# Tuning a nanobody against a SpoVG-like protein

Our target is a SpoVG-like protein from Candidatus Deianiraea vastatrix, or possibly one domain of it. The site is a set of strands bearing aromatic and aliphatic side chains, with charged and polar residues among them and in the adjoining loops.

Here is the target: MNDYVTEINIEIVKPQNGLIGFANIVIEGNIYLFGIAIYKKLNAEGYRLLYPKKNGFSLFHPINKETSIAIEEAIFSKLKSVINKSCEGYDRYNSDNNSSL

And here is our starting binder, a 124-residue nanobody: EVQLVESGGGLVRAGGSLRLSCAASLRTSSLYILIMGWFRQDPGKEREFVAAISRFSGRTSYPDSVKGRFTISKDNARNAVYLQMNNLKPEDTAVYYCAVIAMDVDVLELFDYWGQGTQVTVSS

This is the structural model for those sequences.
């Protein structure tokens, strides 16, 4: 577990325009952040995050590269685990969208 | 773009209970509801936060004024949210509004949507 990001919950959604899901996280056991969108990159491998905005204003975002990378690494590691369980060669006991995501 | 319909308001004696319901209808597939909640307002006063629930994780939040007396819950299949209000006091008298925060992925922003409100009146 990343000591900085202490909880991660991912909801996979029906893909639309690159969006594949949302993440909610807890920072250092103390700050709950929700509404981080997860996009699959167009024309490249991997994913990117979009931090939430309202009326053109960012509600929260990392203010330095080290924090941005720490959050990305935590979320993308969890995302890959969730995706790898969904179907491929393993199958079965999942097909659900429960908290094991 | 989200239509919210509240029900369950009314008149009740102090110490009594009411259960509010709110159903959300999404008008487009680009909207994803992230938070559902309740606010209340007396005439001439600012709207007061009452309860919220995360649609995904189920995490809840309450101000001290209602903590322990009010419980928010959800039914994701029906896009519905409920507020169980117990041990009601005259100061809980207000119009109660359902609200949601949703992401619109076509414009990559959050929006809030509000119901029309339902009156709750608590008499001595």
């Amino acid at each position: 577990m990343n000591d900085y990001v202490t909880e991660i919950n991912i909801e996979i959604v029906k893909p639309q325009n690159g969006l594949i899901g949302f993440a909610n996280i807890v920072i250092e056991g103390n700050i709950y952040l929700f509404g981080i969108a997860i996009y699959k990159k167009l024309n490249a491998e991997g994913y990117r995050l979009l931090y939430p905005k309202k009326n053109g204003f960012s509600l929260f975002h990392p203010i330095n590269k080290e924090t941005s990378i720490a959050i990305e690494e935590a979320i993308f590691s969890k995302l890959k685990s969730v995706i790898n369980k969904s179907c491929e060669g393993y199958d079965r006991y999942n097909s659900d969208n429960n908290s094991s995501l | 773009e989200v239509q919210l319909v509240e029900s369950g308001g009314g008149l009740v004696r102090a110490g009594g209970s009411l259960r509010l319901s709110c159903a959300a209808s999404l008008r487009t597939s680009s909207l994803y509801i992230l938070i559902m909640g309740w606010f209340r307002q007396d005439p001439g006063k600012e709207r007061e936060f009452v309860a919220a629930i995360s649609r995904f994780s189920g995490r809840t939040s309450y101000p001290d004024s209602v903590k322990g007396r009010f419980t928010i819950s959800k039914d994701n299949a029906r896009n519905a949210v409920y507020l169980q209000m117990n041990n009601l006091k005259p100061e809980d008298t207000a119009v109660y509004y359902c609200a949601v925060i949703a992401m619109d992925v076509d414009v990559l922003e959050l929006f809030d949507y509000w119901g029309q409100g339902t009156q709750v009146t608590v008499s001595s």

Residues are numbered sequentially along each chain, without an antibody numbering scheme. Every structure and binding outcome we will see is a computed prediction, and none has been measured. Each trial alters the template, meaning the best design so far, and is judged against it.

## Tyr32Arg

We begin in the binder's CDR1 with Tyr32Arg, and the predicted effect is strongly negative. The tyrosine lies against the target's Val13, Leu19 and Phe22 and hydrogen bonds to the backbone of Lys14. With arginine, the complex cannot be modelled reliably, so we can only infer that a flexible, charged chain is a poor substitute for a ring on this greasy patch. We keep the starting template.

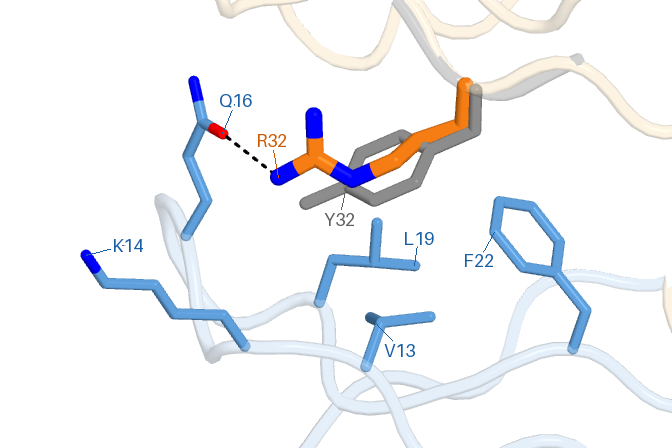
Tyr32Arg near the target's Val13, Lys14, Leu19 and Phe22, with the old side chain in gray, the new one in orange and target residues in blue. Each close-up shows one of several predicted models, with close polar atoms joined by dashes; the text counts only contacts that most of the models share.

## Arg59Lys

Arg59Lys, in CDR2, is predicted to be deleterious. The arginine forms a salt bridge with the target's Glu7 and rests on the target's own Tyr32. Lysine preserves the charge, but its placement is uncertain. Perhaps arginine's reach and flat guanidinium group matter beside that ring. Arginine stays.

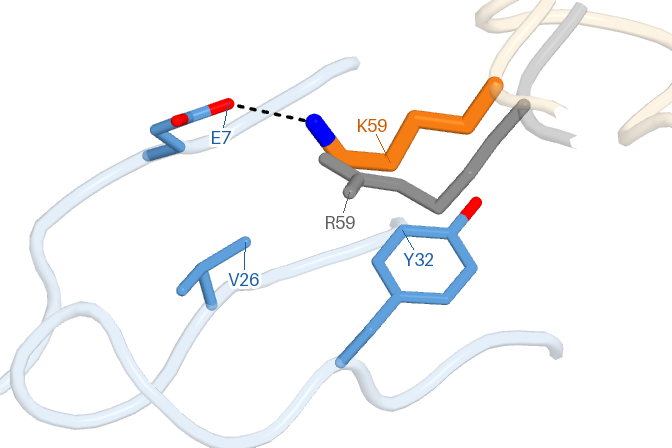
Arg59Lys beside the target's Glu7, Val26 and Tyr32.

## Glu109Val

Over in CDR3, Glu109Val has a large negative predicted effect. The glutamate touches the target's Lys53 and Asn55 and hydrogen bonds to the backbone of Asn55 and Gly56. The valine variant yields no trustworthy binding geometry, but a short, nonpolar side chain cannot make those bonds, which is a plausible cause. We discard the swap.

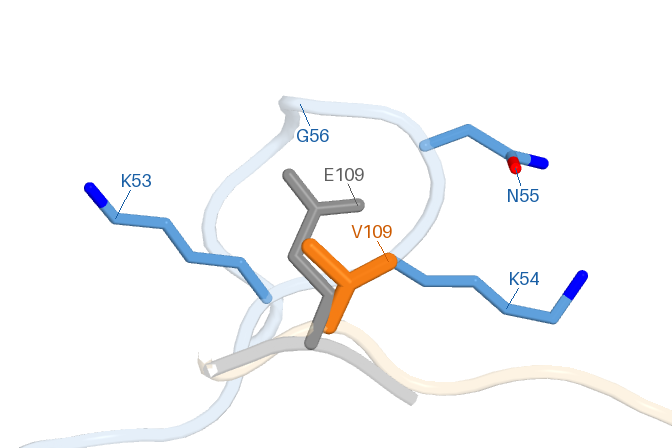
Glu109Val at the target loop running from Lys53 to Gly56.

## Leu108Glu

One position earlier in CDR3, Leu108Glu is predicted to be highly beneficial. The leucine sits against the target's Tyr39 and Leu50. Glutamate keeps that packing and adds a salt bridge to the target's Arg48, although binder Glu109 no longer packs against the target's Asn55. The likely lesson is that glutamate does two jobs here: its carbon stem covers nonpolar surface while its tip pairs with a charge. This becomes the template.

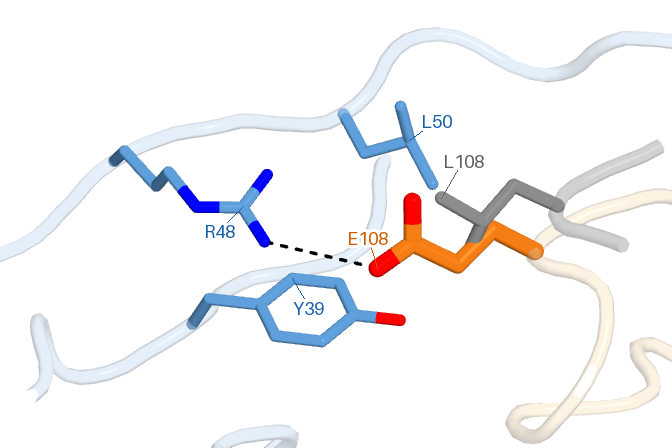
Leu108Glu with the target's Tyr39, Arg48 and Leu50.

## Ser54Asn

For Ser54Asn, in CDR2, the predicted effect is positive. Serine only grazes the target's Asn24 and Tyr32, whereas asparagine hydrogen bonds to both. Elsewhere, the binder's Tyr32 gains a hydrogen bond to the target's Gln16. A slightly longer side chain that can both donate and accept seems to close the gap. We carry Asn54 forward alongside Glu108.

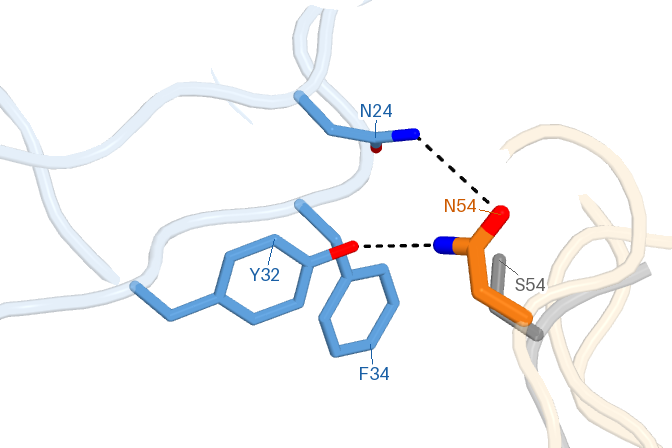
Ser54Asn near the target's Asn24, Tyr32 and Phe34.

## Leu34Ile + Asp106Tyr

Together, Leu34Ile in CDR1 and Asp106Tyr in CDR3 are predicted to be deleterious. Leucine touches the target's Phe22, and isoleucine extends that to Phe34 and Gly35. At 106, a hydrogen bond to the target's Asn17 gives way to packing against Gln16 and Asn17.

Other contacts shift too. Binder Ser29, Met103 and Val105 gain interactions, but the hydrogen bonds from binder Tyr32 to target Gln16 and from binder Glu108 to target Tyr39 disappear. The lost polar bonds may outweigh the added packing, though we cannot blame either swap alone. Neither is kept.

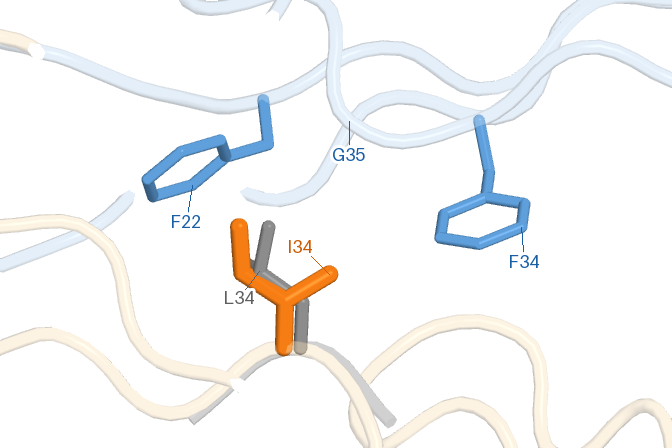
Leu34Ile against the target's Phe22, Phe34 and Gly35.

## Ile35Thr + Asp112Ser

Ile35Thr in CDR1, combined with Asp112Ser in CDR3, is predicted to be neutral. Threonine meets the target's Phe34 as isoleucine does, and binder Leu34 now touches that ring too. Serine replaces aspartate's packing and salt bridge with a hydrogen bond to the target's Lys54. Either both swaps are tolerated or they offset each other. The template stands.

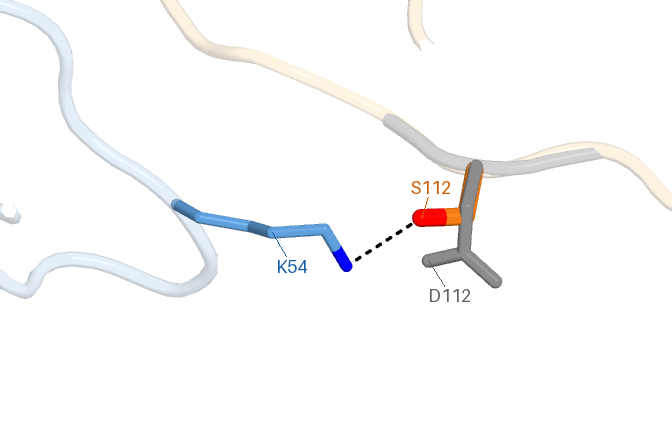
Asp112Ser beside the target's Lys54.

## Phe111Glu

With Phe111Glu, also in CDR3, predicted binding is essentially unchanged. The phenylalanine just brushes the target's Lys54, and glutamate finds no lasting partner. Putting an acid near a lysine does not guarantee a salt bridge. Phenylalanine remains.

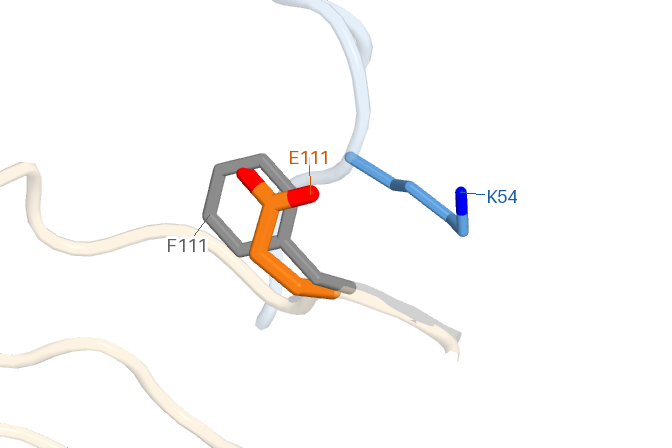
Phe111Glu near the target's Lys54.

## Ser57Glu + Ile101Tyr

Next come Ser57Glu in CDR2 and Ile101Tyr in CDR3, whose joint predicted effect is negligible. Serine hydrogen bonds to the target's Tyr32. Glutamate retains that bond, adds one to Asn24, and packs against both residues and Asn9. Tyrosine at 101 reaches the target's Lys54, where isoleucine has no consistent contact. The richer interface brings no predicted gain, and the contacts do not tell us why. We leave both swaps behind.

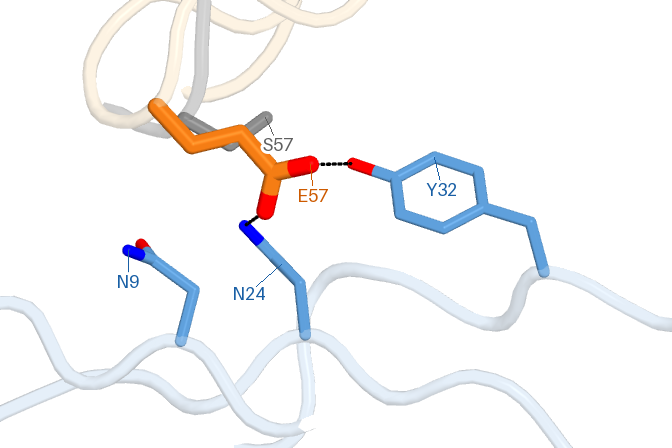
Ser57Glu among the target's Asn9, Asn24 and Tyr32.

## Ile35Ala + Met103Phe

The pairing of Ile35Ala in CDR1 with Met103Phe in CDR3 is predicted to be beneficial. Alanine, small as it is, still touches the target's Phe34, as isoleucine does. Methionine contacts the target's Phe22, while phenylalanine spreads across Leu19, Phe22, Ala37 and Leu50. Fuller coverage of that hydrophobic surface is an attractive explanation, but this trial cannot divide the credit. Both swaps enter the template.

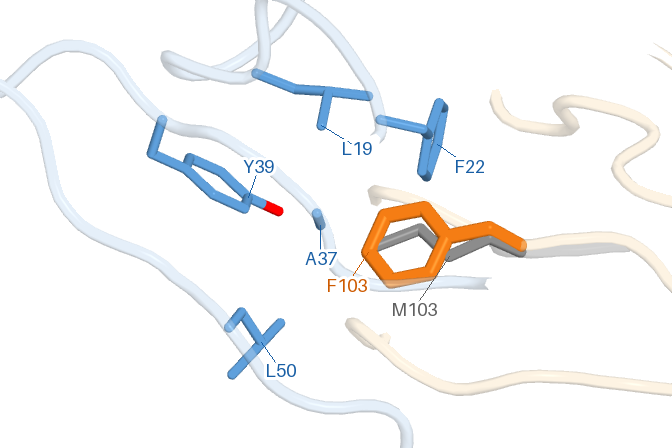
Met103Phe with the target's Leu19, Phe22, Ala37, Tyr39 and Leu50.

## Phe56Glu

Back in CDR2, Phe56Glu is predicted to be neutral. The ring lies against the target's Glu11 and Phe22. Glutamate gives up Phe22 and stays against Glu11, bringing like charges together. Meanwhile, binder Arg55 forms a salt bridge with Glu11, which may compensate. The template is unchanged.

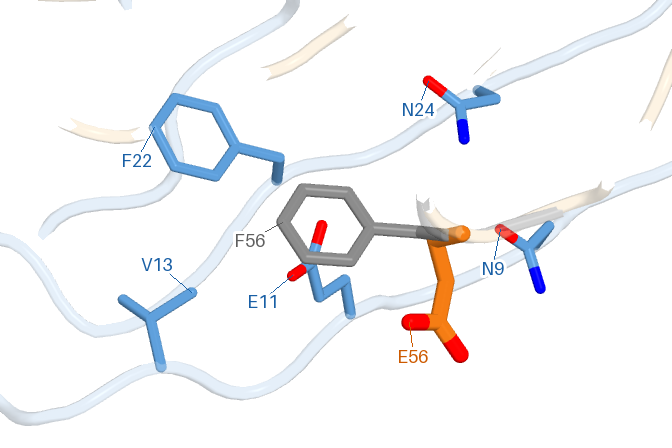
Phe56Glu near the target's Asn9, Glu11, Phe22 and Asn24.

## Phe103Leu

Phe103Leu revisits CDR3, and its predicted effect is sharply negative. Leucine holds on to the target's Leu19 and Phe22 but loses Ala37 and Leu50. Hydrogen bonds also vanish from binder Ser29 and Tyr32 to target Gln16, and from binder Asn54 to target Asn24, despite some new contacts with the target's Gln16 and Tyr39.

This single swap shows that hydrophobicity alone is not enough at 103. The broad ring probably both fills the space and helps seat the other loops. We keep phenylalanine.

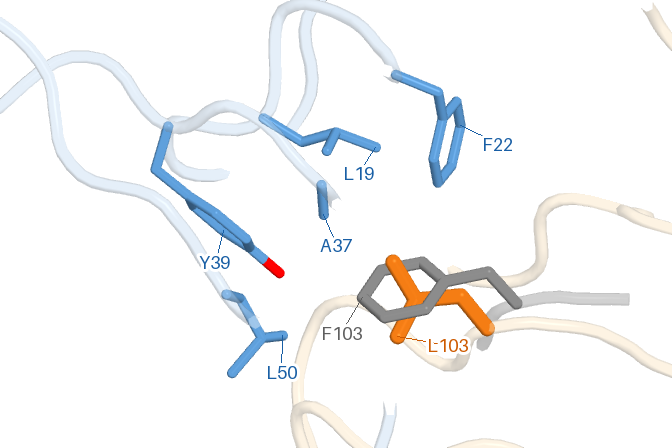
Phe103Leu with the target's Leu19, Phe22, Ala37, Tyr39 and Leu50.

## Ala35Phe

In CDR1, Ala35Phe is predicted to be deleterious. Both side chains contact the target's Phe34, so the extra bulk finds no new partner. Over in CDR2, binder Asn54 loses its hydrogen bond to target Asn24, and binder Ser57 loses its bond to target Tyr32. Since isoleucine, threonine and alanine all seem to fit, the ring may be large enough to push CDR2 out of position. Alanine stays.

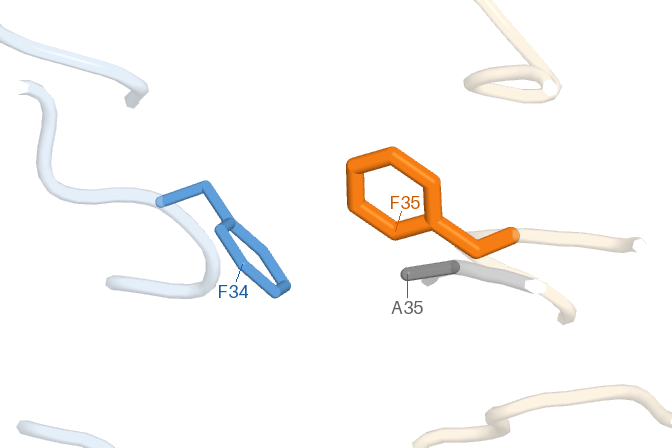
Ala35Phe against the target's Phe34.

## Ser29Arg

Ser29Arg, also in CDR1, makes little predicted difference. The backbone hydrogen bond to the target's Gln16 survives, as we might expect when only the side chain changes. Arginine brings a positive charge close to the target's Lys14, apparently at little cost. We retain serine.

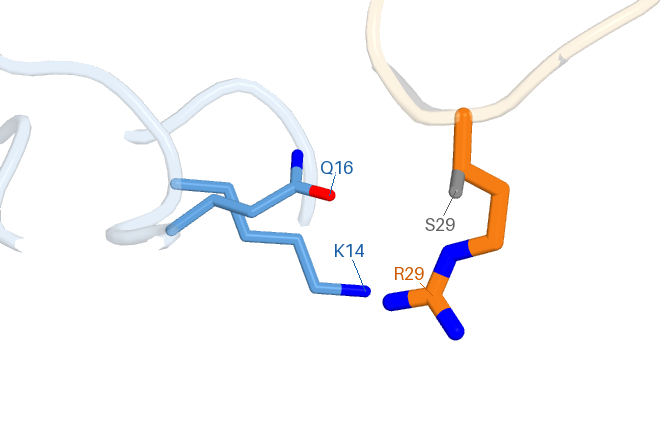
Ser29Arg near the target's Lys14 and Gln16.

## Asp106Glu

The predicted effect of Asp106Glu, in CDR3, is neutral. Both acids hydrogen bond to the target's Asn17, and binder Ser57 picks up a backbone hydrogen bond with the target's Asn9. The extra methylene seems easy to accommodate while the polar pairing holds. Aspartate remains in the template.

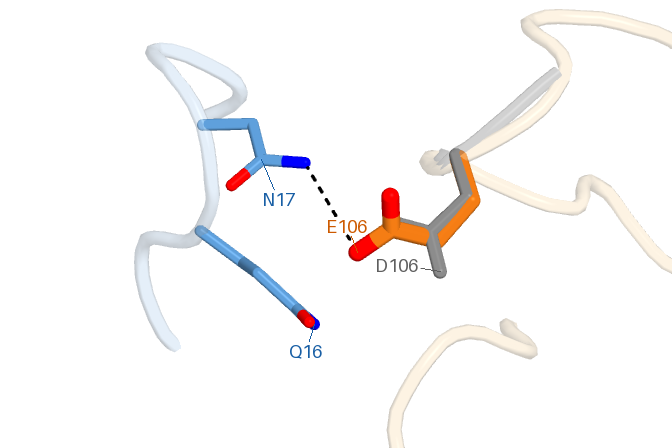
Asp106Glu beside the target's Gln16 and Asn17.

## Phe56Val

Phe56Val, in CDR2, leaves predicted binding about where it is. Valine touches the target's Glu11 but loses the ring's contact with Phe22, and binder Arg55 again pairs with Glu11. Glutamate and valine behave alike here, suggesting that the ring is dispensable, perhaps because the neighbouring arginine steps in. The swap is not adopted.

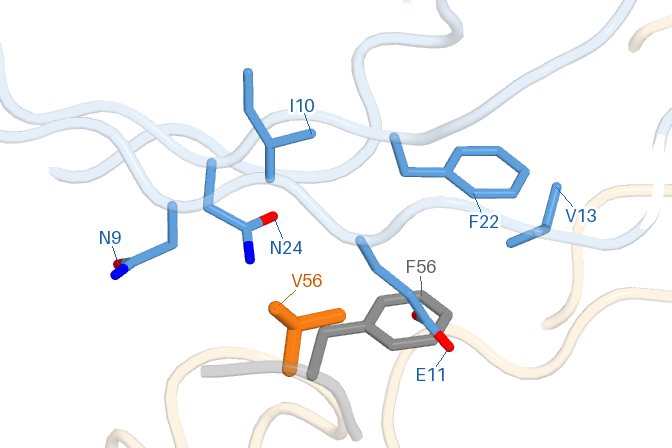
Phe56Val near the target's Asn9, Glu11, Val13, Phe22 and Asn24.

## The resulting design

The best design overall carries Ile35Ala + Ser54Asn + Met103Phe + Leu108Glu. It is predicted to bind far better than the starting nanobody, and its interface is modelled with confidence.

Here is its sequence: EVQLVESGGGLVRAGGSLRLSCAASLRTSSLYILAMGWFRQDPGKEREFVAAINRFSGRTSYPDSVKGRFTISKDNARNAVYLQMNNLKPEDTAVYYCAVIAFDVDVEELFDYWGQGTQVTVSS

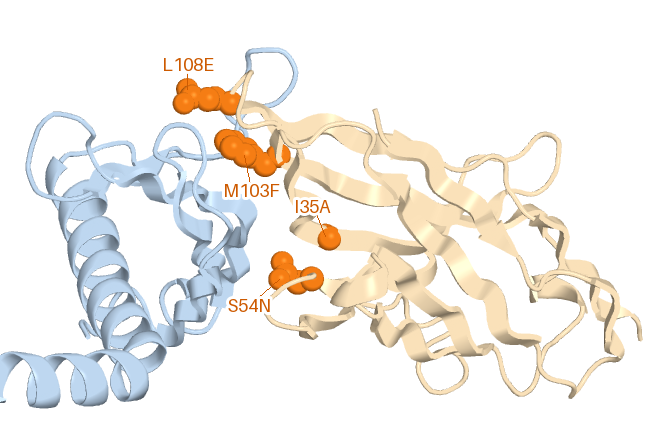
The whole final complex, with the target in pale blue, the binder in pale orange and the side chains that differ from the start as orange spheres.

## What this target wants from a binder

The predictions favor aromatic rings at binder positions 32 and 103, covering the hydrophobic surface around the target's Leu19 and Phe22. Tyr32 adds hydrogen bonds, and Phe103 reaches across to the target's Ala37 and Leu50. Binder Leu34 and Val105 pack alongside them.

Around that core, the predictions favor well-placed polar groups. In CDR3, Glu108 pairs with the target's Arg48 and Tyr39, and Glu109 bonds to the backbone of the target's Asn55 and Gly56, while the backbone of binder Leu110 engages target Lys53. In CDR2, Asn54 bridges the target's Asn24 and Tyr32. Arginine is preferred to lysine at 59, although in the final model it rests on the target's Tyr32 without its original salt bridge.

Binder positions 29, 56 and 111 look permissive for the swaps tried, and 106 accepts either acid. The models argue against arginine at 32, valine at 109, leucine at 103 and a bulky ring at 35. They also warn us that extra contacts need not help, especially when existing hydrogen bonds are lost along the way.